The target was the bacterial phosphonate C-P lyase system protein PhnG.

Target sequence: MKRKQRTEILIHCPTKVLRELSEAVESHHAIKILEEPNSGLVMVKMRETAMKTKFFLGEVLVTECKVLLGETLGLGILRGSHKKRAYYLAVIDAAFNADIDEIEGLRERIREESGRIQILQGRERQQILKTKVDFETLDEEVKA

Starting minibinder: DDFIFMSLQIIDNILRIFGLDDYLLSEEDLEDDIEFLKVNRDGNTKYIFVRFKNGTEIEIVMQRQ

Computed backbone of the complex, before any changes:
């Protein structure tokens, strides 16, 4: 389970699951908070040089948290205002980055949750393929 | 070194939030997809420029409230 796949599963987990994973880490490891859960604004611009396509993706509110497990950094970032979830994600991230002794138990639990996440993502993909959500033309077609 | 590692973690999370992760990232380590990375900080604002090996460039500006 690579970091990209792990993160995708975790951001879709219920808060209760994230709490349980975080508590399993904290039962054996001390966590130091470097940055308390805090709000930030994130703007992203993208240039696709090969196609000369320019995407200005806009600006979103995120909640960010940074922790240490020993000397290992963990980072949690979520869209929206989710202080507890950002903290839990940071702790879990630190545990994986540090490759703690208990990590296989965390992997197993995350795999159990992945089945639910894959089902939900399949449903979302089917809704997107129906195309009603993919096009946002209101600003161009609706003159104020 | 921890500064670069932290920046890679930020990039991964932000790309996912914006729905760009499948477009830009492989299943390999994030470092394997990146050709060039530059990070600057000015007060509460972090500026991240990344060019991926596929030629795509991403600018991330993060402003702590």
């Amino acid at each position: 389970m690579k970091r990209k796949q792990r993160t995708e599963i975790l951001i879709h987990c219920p808060t209760k699951v994230l709490r349980e994973l975080s508590e399993a880490v904290e039962s054996h490891h001390a966590i130091k908070i470097l940055e308390e859960p805090n709000s930030g604004l994130v703007m992203v611009k993208m240039r696709e040089t090969a196609m000369k396509t320019k995407f200005f993706l806009g600006e979103v509110l995120v909640t960010e948290c940074k922790v240490l497990l020993g000397e290992t950094l963990g980072l949690g970032i979520l869209r929206g205002s989710h202080k507890k979830r950002a903290y839990y994600l940071a702790v879990i991230d630190a545990a994986f980055n540090a490759d703690i002794d208990e990590i296989e138990g965390l992997r197993e639990r995350i795999r159990e949750e992945s089945g639910r996440i894959q089902i939900l993502q399949g449903r979302e993909r089917q809704q997107i393929l129906k195309t009603k959500v993919d096009f946002e033309t209101l600003d161009e077609e609706v003159k104020a | 070194d921890d500064f670069i590692f932290m920046s890679l973690q930020i990039i991964d999370n932000i790309l996912r939030i914006f729905g760009l992760d499948d477009y830009l990232l492989s299943e390999e380590d994030l470092e394997d997809d990146i050709e060039f990375l530059k990070v600057n900080r000015d007060g509460n604002t972090k500026y991240i420029f990344v060019r991926f090996k596929n030629g795509t460039e991403i600018e991330i500006v993060m402003q702590r409230q």

All structures and binding outcomes here were predicted by computation, and none was measured.

## Round 1

With binder Gln9 to His, Arg16 to Ala and Glu57 to Tyr, binding was expected to decrease relative to the starting design. His9 traded a hydrogen bond to target Arg3 for bonds to target Leu75 and Asp93, and Tyr57 added packing on target Arg47. Ala16, however, gave up a salt bridge to target Glu8 and most of the packing there, which may have outweighed those gains.

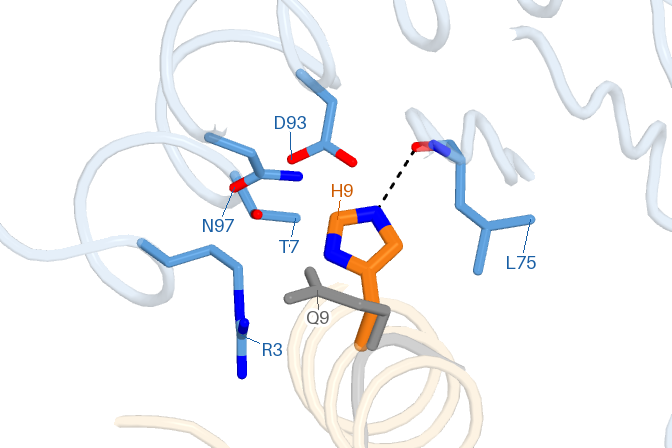
Gln9 to His near target Arg3, Leu75 and Asp93, with the old side chain gray, the new one orange and target residues blue. The close-ups each come from a single predicted structure, whose polar contacts are dashed; only those that persist from model to model count as bonds in the text.

## Round 2

In silico, binder Phe18 to Gly, Tyr23 to Asn, Leu25 to Ala and Glu28 to Asp sharply lowered affinity. The variant could not be placed reliably on the target. Phe18 had covered a hydrophobic patch around target Val44, Leu57 and Val60, so removing its ring was a plausible cause. Tyr23 had also contacted target Met46 and Glu48.

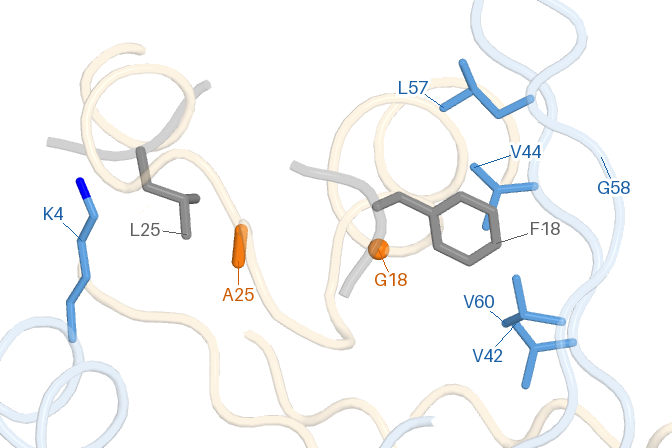
Phe18 to Gly and Leu25 to Ala, laid onto the earlier pose, with target Lys4, Val44, Leu57 and Val60.

## Round 3

Swapping binder Phe18 to Gln, Glu57 to Asp, Met62 to Asn and Gln63 to Tyr sent predicted binding far down. Again no dependable pose emerged. Polar amides replaced both Phe18 and Met62, which had rested on target Val42, and probably suited that nonpolar surface poorly.

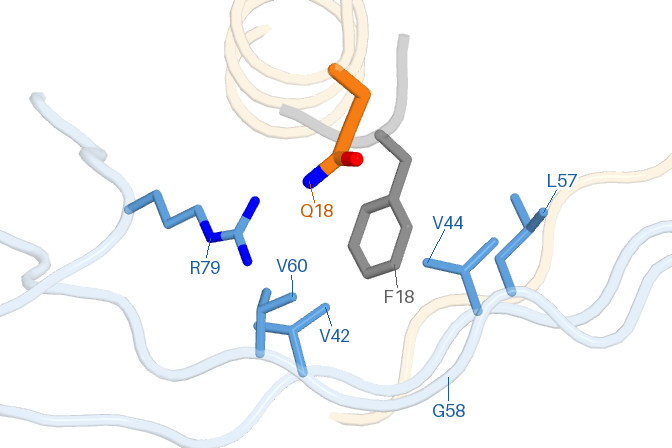
Phe18 to Gln, laid onto the earlier pose, with target Val42, Val44, Leu57 and Val60.

## Round 4

Once binder Gly55 to Arg, Glu57 to Asp and Gln65 to Leu were included, binding was expected to fall steeply. All three original residues had made backbone hydrogen bonds along one edge of the target, to Thr49, Arg47 and Ser39 respectively. The swaps may have disturbed this strand pairing, but the pose was too uncertain to tell.

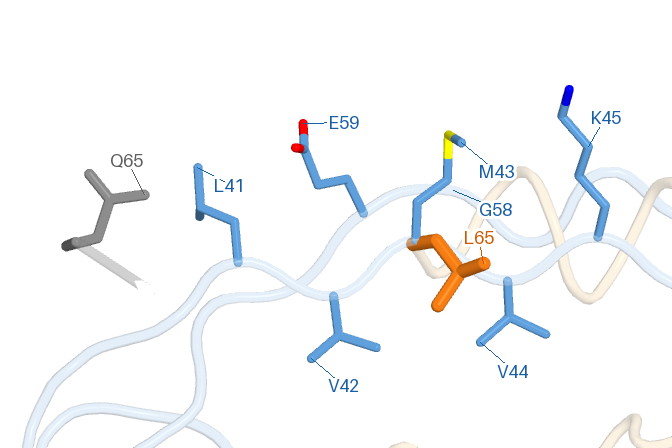
Gln65 to Leu, laid onto the earlier pose, with target Leu41, Val42 and Met43.

## Round 5

Modelled affinity dropped greatly with binder Arg16 to Val, Phe18 to Tyr and Glu59 to Phe. The model settled on no trustworthy pose. Valine could not keep the salt bridge to target Glu8, and tyrosine may have brought a hydroxyl into the hydrophobic patch. The effect at position 59, previously paired with the backbone of target Lys45, was unknown.

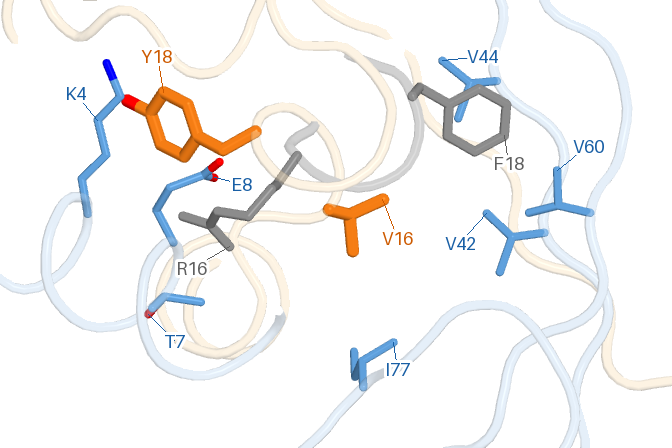
Phe18 to Tyr and Arg16 to Val, laid onto the earlier pose, with target Glu8, Val44 and Val60.

## Round 6

With binder Gln9 to Met, Asp12 to Gln, Val61 to Thr and Gln63 to Arg, predicted binding went up. Met9 lost the hydrogen bond to target Arg3 but reached target Leu73 and Leu75, good partners for a flexible nonpolar chain. Gln12 replaced a salt bridge to target Arg3 with a hydrogen bond and lay against target Lys4. Thr61 and Arg63 preserved the strand pairing. The added hydrophobic contact may have helped, though no swap was tested alone. All four were carried forward as the running best.

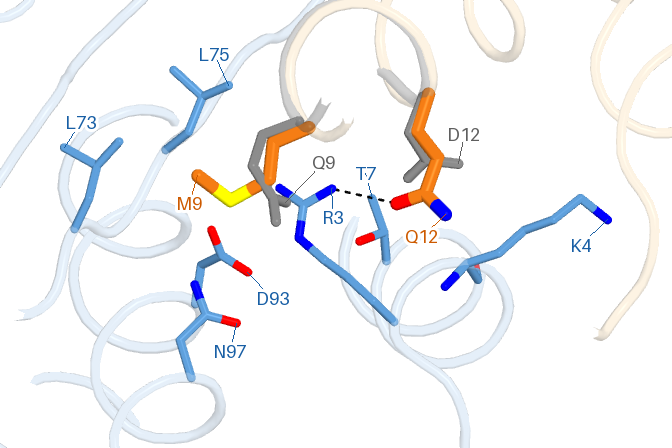
Gln9 to Met and Asp12 to Gln, with target Arg3, Lys4, Leu73 and Leu75.

## Round 7

Binder Gln12 to Ala, Glu57 to Ser and Arg64 to Ser were expected to weaken binding relative to the running best. Ala12 no longer held target Arg3 or Lys4. The serines removed salt bridges from position 57 to target Arg47 and from position 64 to target Glu35. These short side chains apparently could not reach the charged partners.

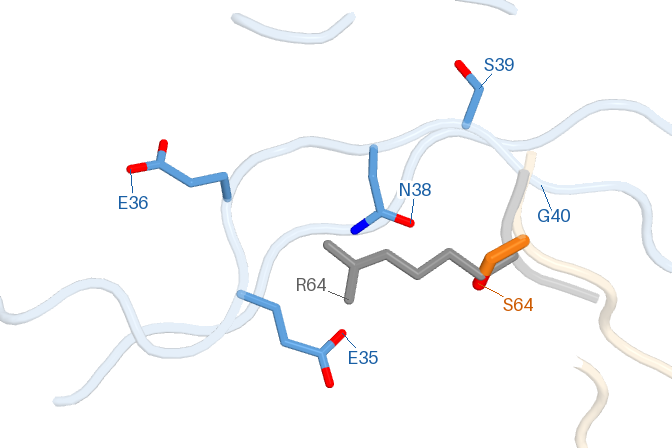
Arg64 to Ser, with target Glu35, Asn38 and Ser39.

## Round 8

In silico, binder Ile10 to Thr, Arg16 to Met and Lys46 to Arg raised affinity. Arg46 formed a salt bridge with target Glu64, despite remaining near the positive target Lys66. Met16 lay against target Thr7 and Glu8, giving up contact with target Ile11 and a bond to the backbone of target Ile77. Thr10 only grazed target Leu75 and Ile77, where isoleucine had packed, while binder Asn13 gained a hydrogen bond to target Arg3. The new polar pairings may have compensated for the losses. All three swaps joined the running best.

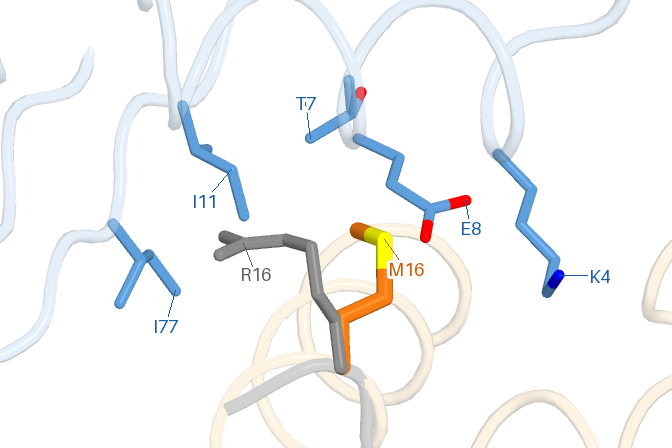
Arg16 to Met, with target Thr7, Glu8, Ile11 and Ile77.

## Round 9

With binder Gln12 to Tyr, Phe18 to Met and Ile60 to Trp, predicted binding went down a long way. Tyr12 lost the hydrogen bond to target Arg3. Met18 still covered much of the hydrophobic patch, and Trp60 took up contact with target Val42. Losses elsewhere, including the salt bridge from binder Asp22 to target Lys4, suggested a wider disturbance.

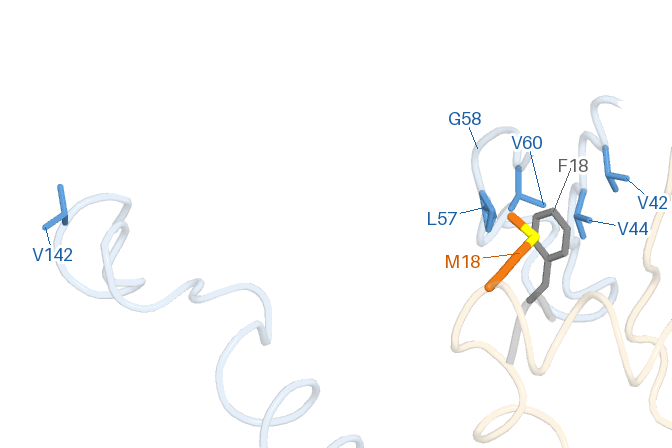
Phe18 to Met, with target Val42, Val44, Leu57 and Val60.

## Round 10

Once binder Ile17 to Asn, Phe18 to Gly and Asp21 to Ala were made, binding was expected to fall far below the running best. The binder shifted on the target. Asn17 left target Ile77, Leu78 and Arg79 for Arg3 and Thr7, Gly18 left the hydrophobic patch, and Ala21 lost the salt bridge to target Lys4. Removing adjacent nonpolar anchors probably freed the helix to move.

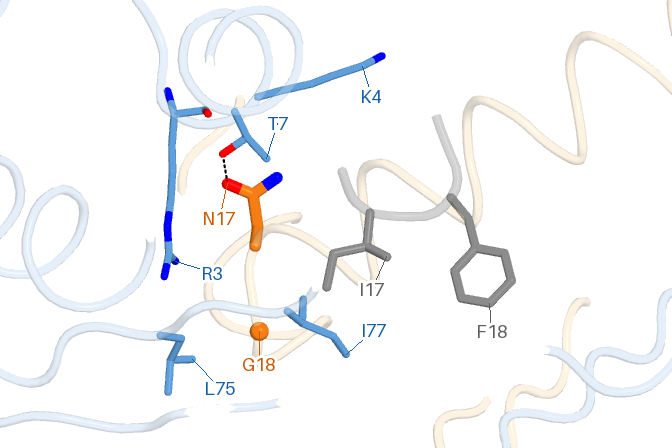
Ile17 to Asn and Phe18 to Gly, with the old binder laid onto the new pose beside target Arg3, Thr7 and Ile77.

## Round 11

Computed affinity declined with binder Leu25 to Asp, Glu57 to Asp, Ile58 to Leu and Thr61 to Trp. The strand pairing survived, and Trp61 added contact with target Lys45. However, Asp25 lost leucine's packing on target Lys4, and Leu58 kept target Met46 but lost Val44. Branching close to the backbone may have made isoleucine the better fit in this strand.

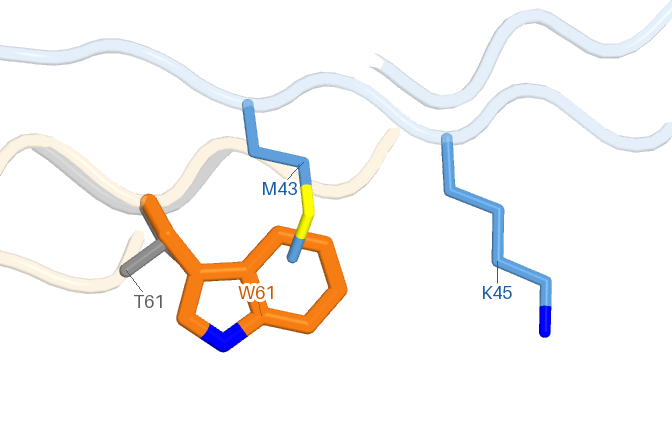
Thr61 to Trp, with target Met43 and Lys45.

## Round 12

Binder Met6 to Glu, Asp22 to Glu, Leu25 to Glu and Ile58 to Leu sent predicted binding down. Glu6 gained a salt bridge to target Lys66, but Glu22 and Glu25 both lost hold of target Lys4, and Leu58 again missed target Val44. Negative charge alone seemed insufficient to engage Lys4, with side-chain length and placement also mattering.

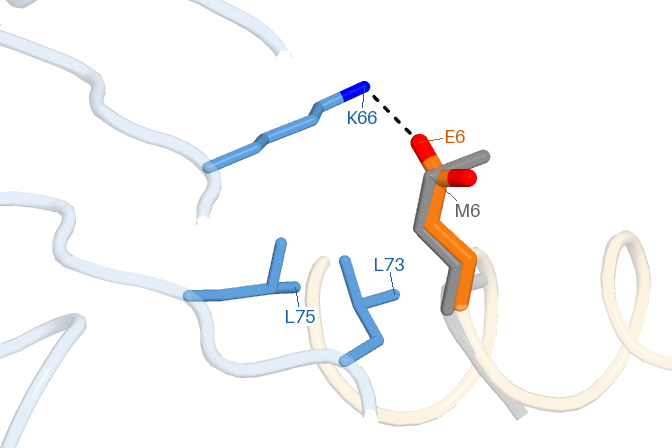
Met6 to Glu, with target Lys66, Leu73 and Leu75.

## Round 13

With binder Asp2 to Glu, Gln12 to Phe and Glu27 to Leu, a large decrease in binding was expected. Positions 2 and 27 had little contact before or after. Phe12 lay against target Lys4 and Thr7 but could not hydrogen-bond to target Arg3, and binder Asn13 lost its bond to that arginine too. Losing both may have contributed.

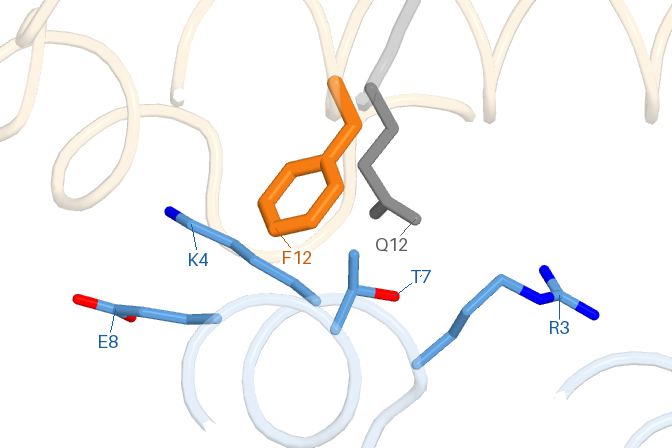
Gln12 to Phe, with target Arg3, Lys4 and Thr7.

## Round 14

In silico, binder Met6 to Gln, Met9 to Gln, Gln12 to Phe and Glu27 to Leu cut affinity heavily. Gln6 let go of target Lys66 and Leu73, while Gln9 retained only target Arg3. Phe12 again lacked the hydrogen bond, and Leu27 made no lasting contact. The polar replacements for methionine likely suited target Leu73 and Leu75 poorly.

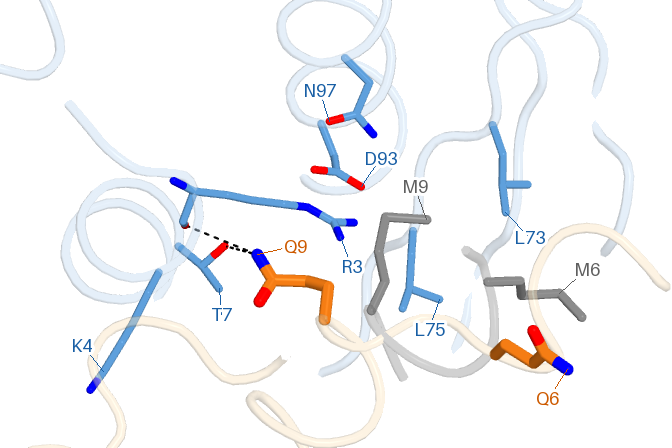
Met9 to Gln and Met6 to Gln, with target Arg3, Leu73 and Leu75.

## Round 15

With binder Gln12 to Phe, Tyr23 to Met and Met62 to Ile, predicted binding went down. Phe12 packed against target Arg3, but both it and binder Asn13 lacked hydrogen bonds there. Met23 kept target Met46 but, having no hydroxyl, lost the bond to target Glu48. Ile62 stayed on target Val42, leaving the missing polar contacts as a plausible cause.

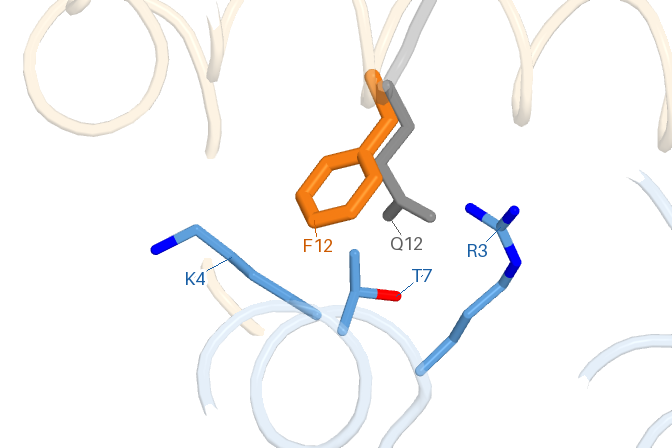
Gln12 to Phe, with target Arg3, Lys4 and Thr7.

## Round 16

Once binder Phe5 to Asn, Phe18 to Thr, Leu20 to Val and Thr61 to Ile were introduced, binding was expected to decrease relative to the running best. Asn5 lost target Asn97, Thr18 reached only Leu57 of the target's patch, and Val20 withdrew from target Met46 and Leu57. Ile61 kept the existing contacts. Smaller side chains probably covered too little surface, though the contacts did not explain why this variant fared better than the one containing Met18.

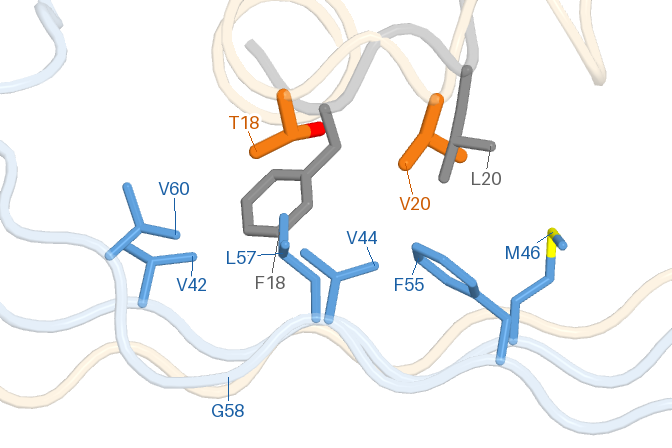
Phe18 to Thr and Leu20 to Val, with target Val44, Met46, Leu57 and Val60.

## What the target wants

The best design overall came from round 8 and also carried the swaps from round 6. It was predicted to bind better than the start, with a confidently modelled interface.

Final minibinder: DDFIFMSLMTIQNILMIFGLDDYLLSEEDLEDDIEFLKVNRDGNTRYIFVRFKNGTEIEITMRRQ

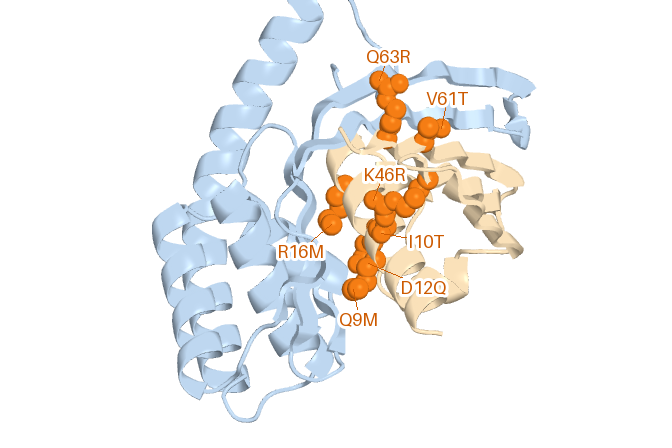
The final complex, with the target pale blue, the binder pale orange and side chains changed from the start as orange spheres.

Because swaps always came in groups, preferences at single positions remained inferences. The predictions favored a hydrophobic core, with binder Phe18 on target Val42, Val44, Leu57 and Val60, supported by binder Ile14, Ile17, Leu20 and Ile58. They also favored methionines at binder positions 6 and 9, against target Leu73 and Leu75. The binder strand spanning positions 57 to 65 paired through its backbone with the target from Arg47 to Ser39, and accommodated Thr61 and Arg63.

Around that core, the predictions favored well-placed polar groups: binder Gln12 and Asn13 for target Arg3, binder Asp21 and Asp22 for target Lys4, binder Tyr23 for target Glu48, and binder Arg46 for target Glu64. They argued against replacing binder Phe18, shrinking the nonpolar anchors, putting an aromatic ring or alanine at position 12, or changing Glu57, since every variant that did so was predicted to bind less well.